User: The target is a DUF2845 domain-containing protein from an uncultured Desulfobacter species: MRSYVNTYAFRCGDGKRNLASEGQHKYQILKDCGPPVSKEIVGVDESRGVYRIVEEWLYIINERGSKQMYLIKFDDKGIAVKIDWLGKQI

The starting minibinder is: SAAARLREFREFLKRWLAEPPEEASLEELKMYATIFRHYARLAELAGRPDLARRVRAIVRKLRRVADSDLSEEEKQREKDRLIREFLRILREEE

The predicted pose of the binder on its target:
Amino acid sequence: MRSYVNTYAFRCGDGKRNLASEGQHKYQILKDCGPPVSKEIVGVDESRGVYRIVEEWLYIINERGSKQMYLIKFDDKGIAVKIDWLGKQI
Amino acid sequence: SAAARLREFREFLKRWLAEPPEEASLEELKMYATIFRHYARLAELAGRPDLARRVRAIVRKLRRVADSDLSEEEKQREKDRLIREFLRILREEE
């Protein structure tokens, strides 16, 4: 049995040439992947930690004949600090 | 355009939600809440604030179920009900 897992990167752009990954600035991701399906400014998380999440982008990416959803979370510097795969379990 | 993206997201979600049910869990409920919240945001951007409000009501209910102390069986039933409600909203837009 296999459960879904979070991913820290996904291929995007023409011919899947580009890679969206943690540590990239949102303008790099926008250039490489194009506009997301949706953007949202979110409230500051109550968590104390390394980063504060202030914005989310949702991408729908065609991978090997199926569409996959990825959510990118950005800190207040515009850095992608988390990329989640929003998949379904088999 | 926002309206075109909303239509594409709607068609994608109708197909994506039609697959076999998944076991309810905190991560699964949060996943649906996140996805539906983004649909509501896009609806708002497309000039459909009434649609956005209806979807956000479902998002709030999903969050409440996720944070509740309901049994796993009860959470599954609530998840299924809320997903069906969302699907009904999507189909009304046809």

Where do they meet?

Advisor: Every structure and binding effect here is a computational prediction, with no experiment behind it. The binder lays two helices across the target's strands. Its Phe9, Phe12, Trp16, Met31 and Ile35 cover a largely hydrophobic patch including target Leu58, Ile60, Met69 and Leu86. Binder Arg37 and His38 meet target Ser38, Glu40 and Glu56.

User: Tell me whether Arg37His affects binding.

Advisor: It seems to: predicted binding weakens. On the binder's second helix, Arg37 forms salt bridges with target Glu40 and Glu56. Histidine, shorter and mostly neutral, hydrogen-bonds only to Glu40, and the pose shifts. This acidic pair probably favors a long, positive side chain.

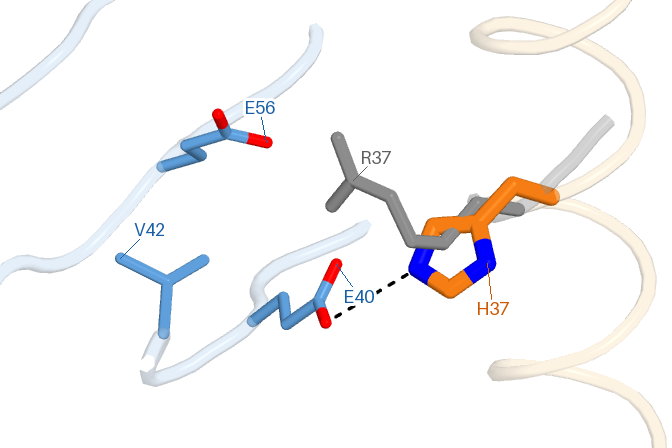
Arg37His near target Glu40 and Glu56, with the old side chain gray, the new one orange and target residues blue. Each close-up shows one of several predicted models, with close polar atoms joined by dashes; a bond that most other predictions lack is treated as absent in the text.

User: Is Arg15Gly an upgrade over the starting design?

Advisor: Yes, a predicted upgrade, and it becomes the current lead. Arg15, on the first helix, has no stable contact, while glycine grazes target Gln89. The binder repositions, its Glu11 and Trp16 gaining backbone hydrogen bonds with target Gln89 and Arg2. Removing bulk may allow a closer approach.

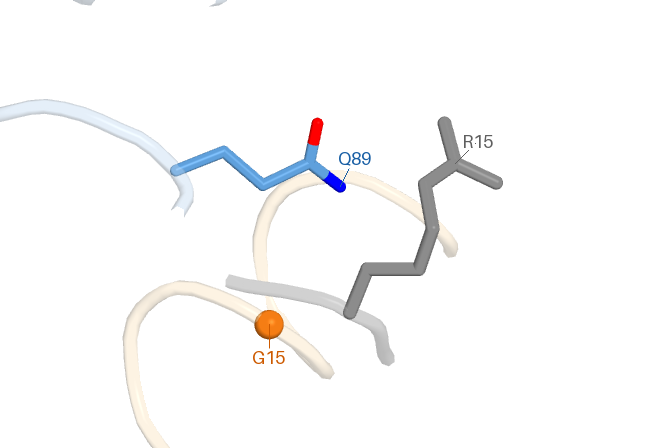
Arg15Gly beside target Gln89.

User: Does the Phe9Asn + Leu42Phe variant hold onto the target as well?

Advisor: No, it is predicted to hold far less well, with no reliable pose. Binder Phe9 had covered target Val37, Leu58 and Ile60, which polar asparagine probably suits poorly. Leu42 only brushed target Val37, and a ring might crowd it. Either change could be responsible.

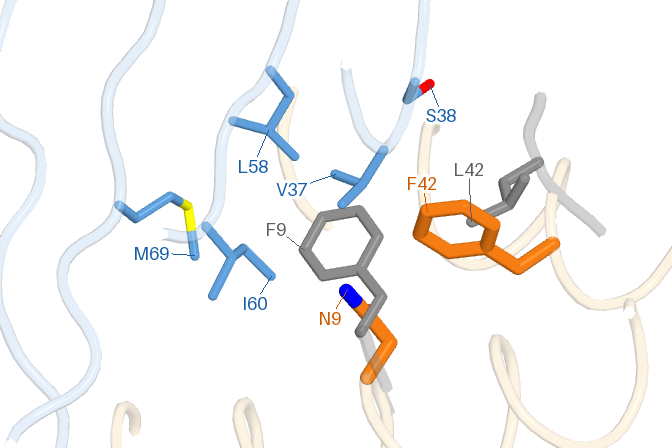
Phe9Asn + Leu42Phe near target Val37, Leu58 and Ile60.

User: Does Pro21Gln + Lys30Ile affect binding?

Advisor: It seems to: modelled binding weakens. Binder loop residue 21 moves from target Arg2 to Lys88, residue 30 loses its light touch on target Tyr4, and both recently gained hydrogen bonds disappear. Proline's stiffness may help position the loop, though neither change is isolated.

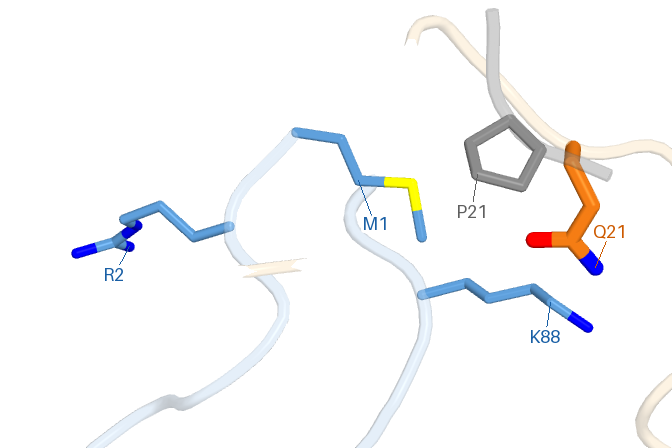
Pro21Gln near target Arg2 and Lys88.

User: Is Arg37Met an upgrade?

Advisor: No, it's a large predicted downgrade. Methionine merely skims target Glu40 and forms neither salt bridge, suggesting that length without charge is insufficient.

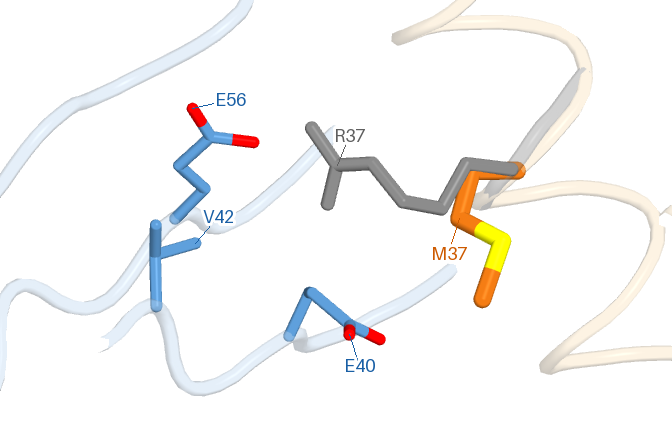
Arg37Met near target Glu40 and Glu56.

User: Does the Glu28Lys variant hold on as well as the current lead?

Advisor: No, its computed hold is weaker. Glu28, on the second helix, rests against target Arg2. Lysine loses that contact, as do binder Trp16 and Met31, plausibly because like charges repel.

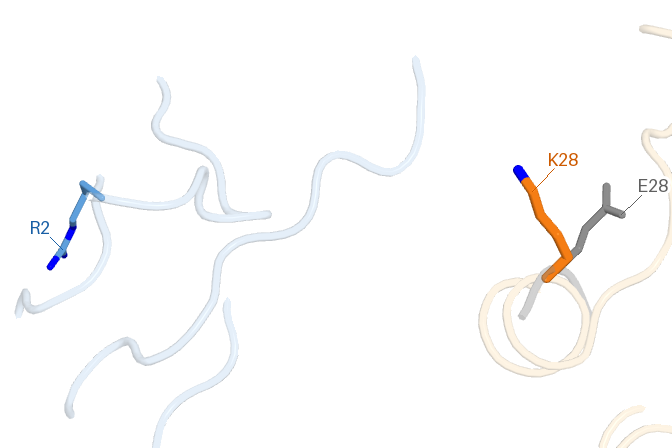
Glu28Lys beside target Arg2.

User: Tell me whether Phe9Leu + Ala18Lys affects binding.

Advisor: It seems to: predicted binding improves greatly, making this the current lead. Leu9 keeps only target Leu58 from phenylalanine's contacts, and Lys18, in the loop, grazes target Arg2. Binder Glu8 and Leu42 now pack against target Val37 and Ser38. A smaller hydrophobic residue may let the helices settle, but the contacts don't clearly explain so large a gain.

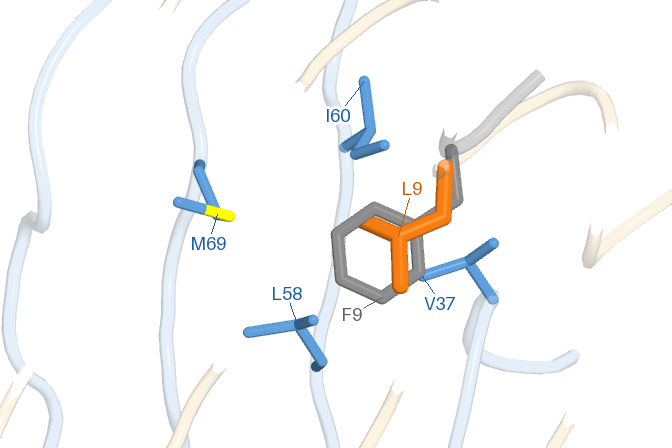
Phe9Leu near target Val37, Leu58 and Ile60.

User: Is Phe12Met + Glu22Ser an upgrade?

Advisor: No, the prediction is a downgrade. Binder Phe12 spans target Ile60, Lys67, Gln68, Met69, Lys88 and Gln89, and methionine here misses the last two. Loop residue 22 makes only glancing contact either way. The hydrogen bonds to target Gln89 and Arg2 also go, perhaps because the rigid ring steadies the first helix.

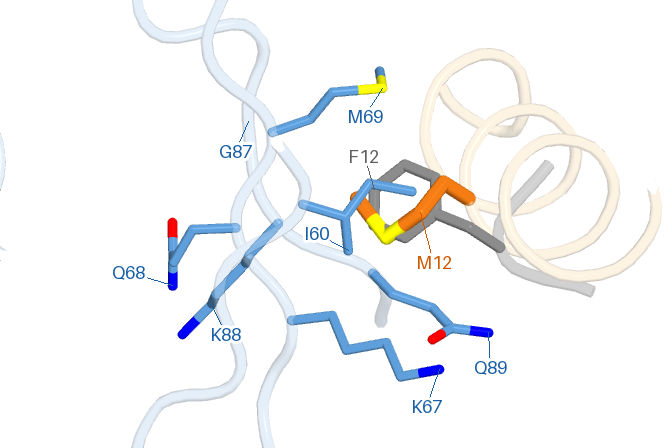
Phe12Met among target Ile60, Met69, Lys88 and Gln89.

User: Does Glu28Asp + Thr34Trp hold on as well?

Advisor: No, the modelled hold is far worse, and no dependable pose emerges. Binder Glu28 had touched target Arg2, and Thr34 had hydrogen-bonded to target Tyr4. Aspartate may fall short, or tryptophan may not fit.

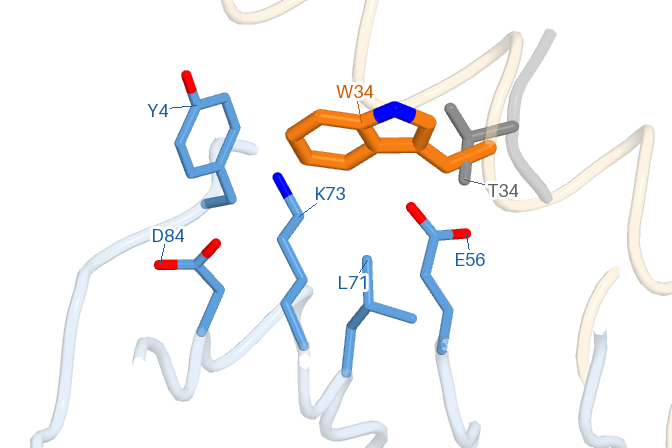
Thr34Trp near target Tyr4, Glu56 and Leu71.

User: Does Glu19Asp affect binding?

Advisor: It doesn't appear to in the prediction. This binder loop residue goes from no stable contact to brushing target Arg2, with its charge unchanged.

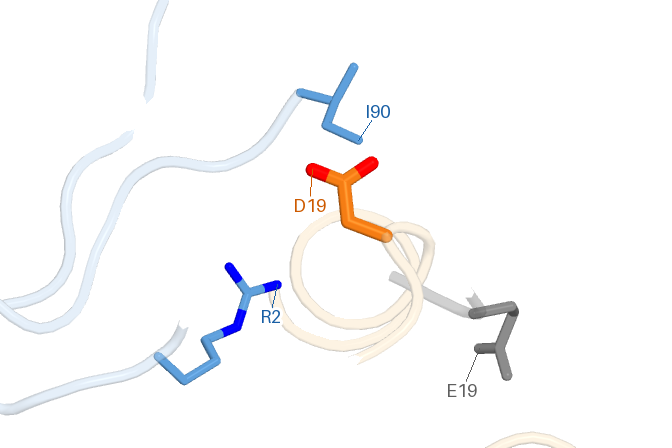
Glu19Asp near target Arg2 and Ile90, with the old binder laid onto the new pose.

User: Is Glu11Asp + Phe12His + Gly15Ala + Glu22Asp an upgrade?

Advisor: No, it's a computed downgrade. Binder residues 11, 12 and 15 all lose target Gln89, His12 also loses target Gln68 and Lys88, and residue 22 leaves the target's N-terminus. The first helix seems less well seated, though no single change can be blamed.

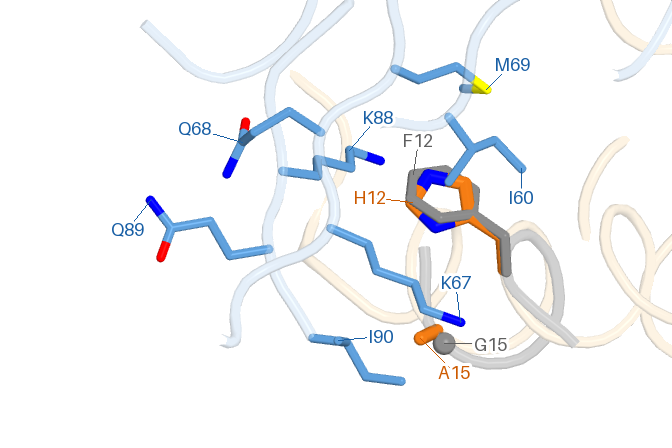
Phe12His and Gly15Ala near target Met69, Lys88 and Gln89.

User: Does Gly15Asp + Glu22Asp + His38Gln + Leu42Phe hold on as well?

Advisor: No, predicted binding is far weaker, without a trustworthy pose. Binder Gly15 and Glu22 had made light contacts, His38 had hydrogen-bonded to target Ser38 and Glu56, and Leu42 had rested on that serine. Disturbing those bonds or adding bulk at 15 or 42 could explain it. Both variants with Leu42Phe lose their pose, which is suggestive only.

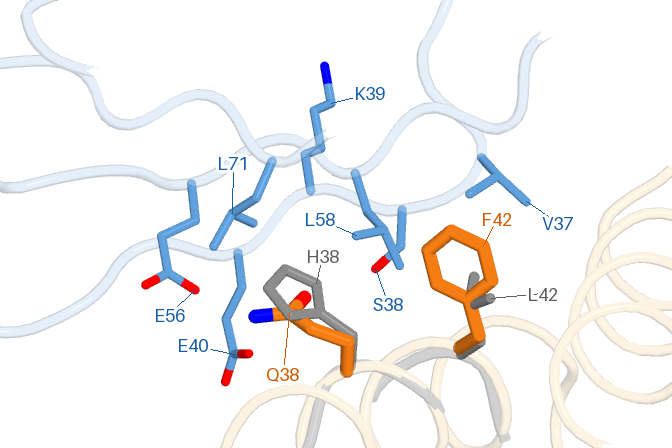
His38Gln and Leu42Phe near target Ser38 and Glu56, with the variant laid onto the earlier design's pose.

User: Tell me whether Glu22Arg + Lys30Gln + Ile35Val + Leu42Val affects binding.

Advisor: It seems to: computed binding improves, and this becomes the current lead. Arg22 has no stable contact, and Gln30 still brushes target Tyr4. Val35 keeps target Met69 but loses Leu86, while Val42 stays on target Ser38. Binder Gly15 and Met31 gain backbone hydrogen bonds with target Ile90 and Tyr4. The smaller valines may allow a snugger fit, but the credit belongs to the set.

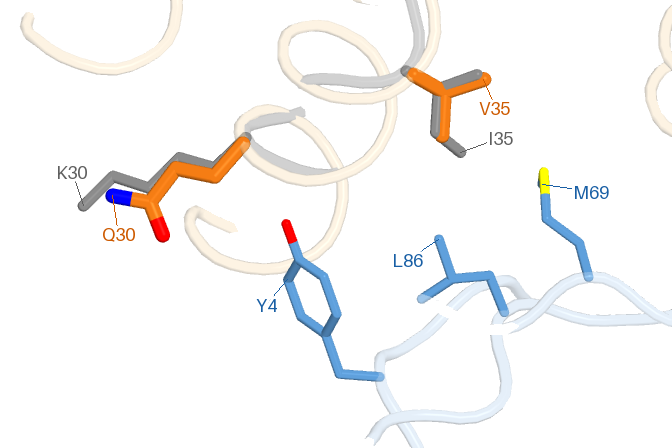
Ile35Val and Lys30Gln near target Tyr4, Met69 and Leu86.

User: Is Glu19His + Arg37Lys an upgrade?

Advisor: No, it's a predicted sideways move, so neither change is kept. Residue 19 trades target Ile90 for a light touch on Arg2, and binder Gly15 loses its hydrogen bond. Lys37 still packs on target Glu40 but forms a salt bridge only with Glu56. That positive charge may be enough.

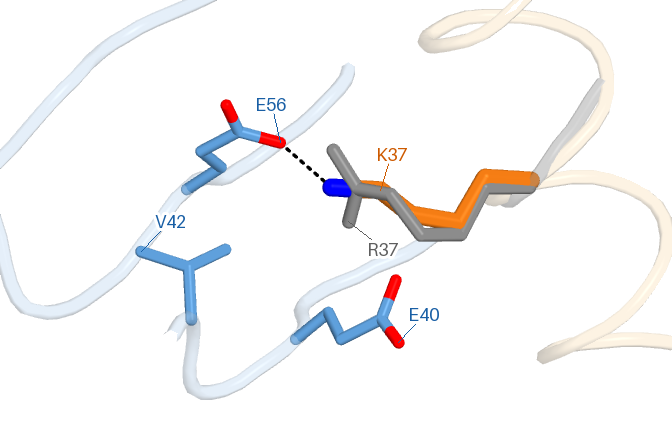
Arg37Lys near target Glu40 and Glu56.

User: On the current lead, does Glu19Asp hold on as well?

Advisor: Yes, about as well in the model, and the current lead stays. The shorter side chain loses target Ile90, suggesting that this contact matters little, while binder Leu9 picks up target Val37.

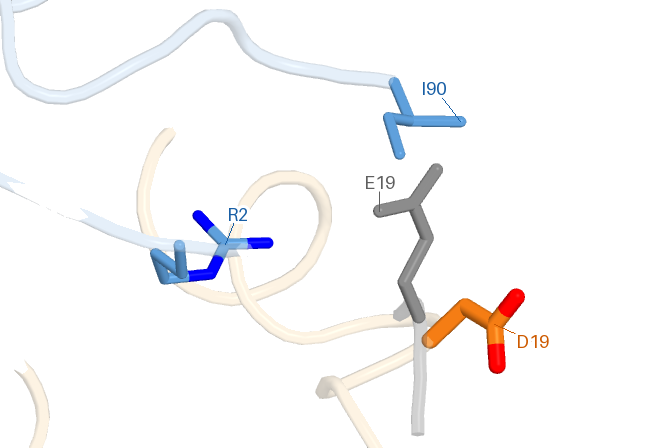
Glu19Asp near target Arg2 and Ile90.

User: Does Phe12Met + Tyr32Asp affect binding?

Advisor: It seems to: predicted binding weakens. This time Met12 keeps all of phenylalanine's partners. Where Tyr32 packed against target Arg2, aspartate forms a salt bridge, and it also hydrogen-bonds to target Tyr4. However, binder Gly15, Trp16 and Met31 lose their backbone hydrogen bonds. Either ring may support that arrangement better than its replacement.

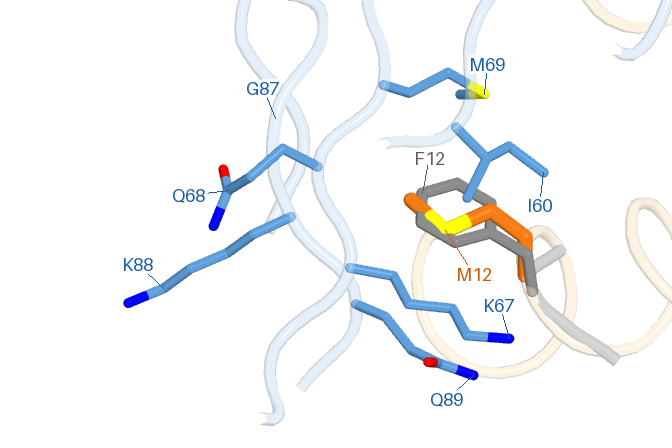
Phe12Met among target Ile60, Met69, Lys88 and Gln89.

User: Which design is best overall?

Advisor: The one carrying Phe9Leu + Arg15Gly + Ala18Lys + Glu22Arg + Lys30Gln + Ile35Val + Leu42Val, predicted to bind far better than the start, with a confidently modelled interface: SAAARLRELREFLKGWLKEPPREASLEELQMYATVFRHYARVAELAGRPDLARRVRAIVRKLRRVADSDLSEEEKQREKDRLIREFLRILREEE

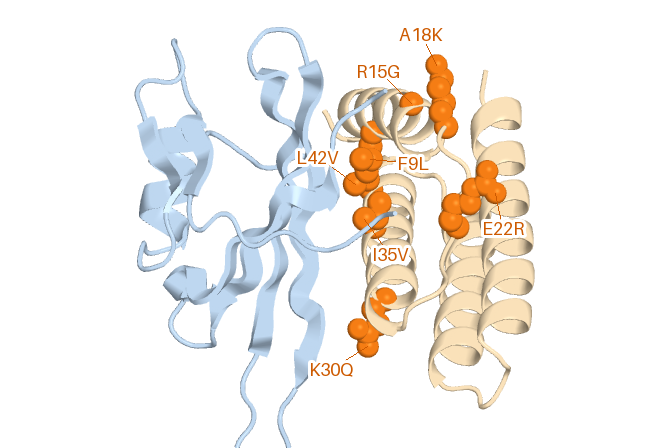
The final complex, with the target pale blue, the binder pale orange and side chains that differ from the start as orange spheres.

User: What does this target want from a binder?

Advisor: The predictions favor a long, positive side chain at binder position 37, facing target Glu40 and Glu56, with His38 alongside bonding to target Ser38 and Glu56. They favor hydrophobic cover for target Leu58, Ile60, Met69 and Leu86, supplied by binder Leu9, Phe12, Trp16, Met31 and Val35. Glycine at binder position 15 appears to leave room for the target's C-terminal end, while binder Glu28 and Tyr32 suit target Arg2. Binder position 19 is tolerant.

They argue against an uncharged residue at binder position 37 or a positive one at 28. More tentatively, since these changes come only in combinations, avoid a polar residue at 9, replacing Phe12, and large rings at 34 or 42.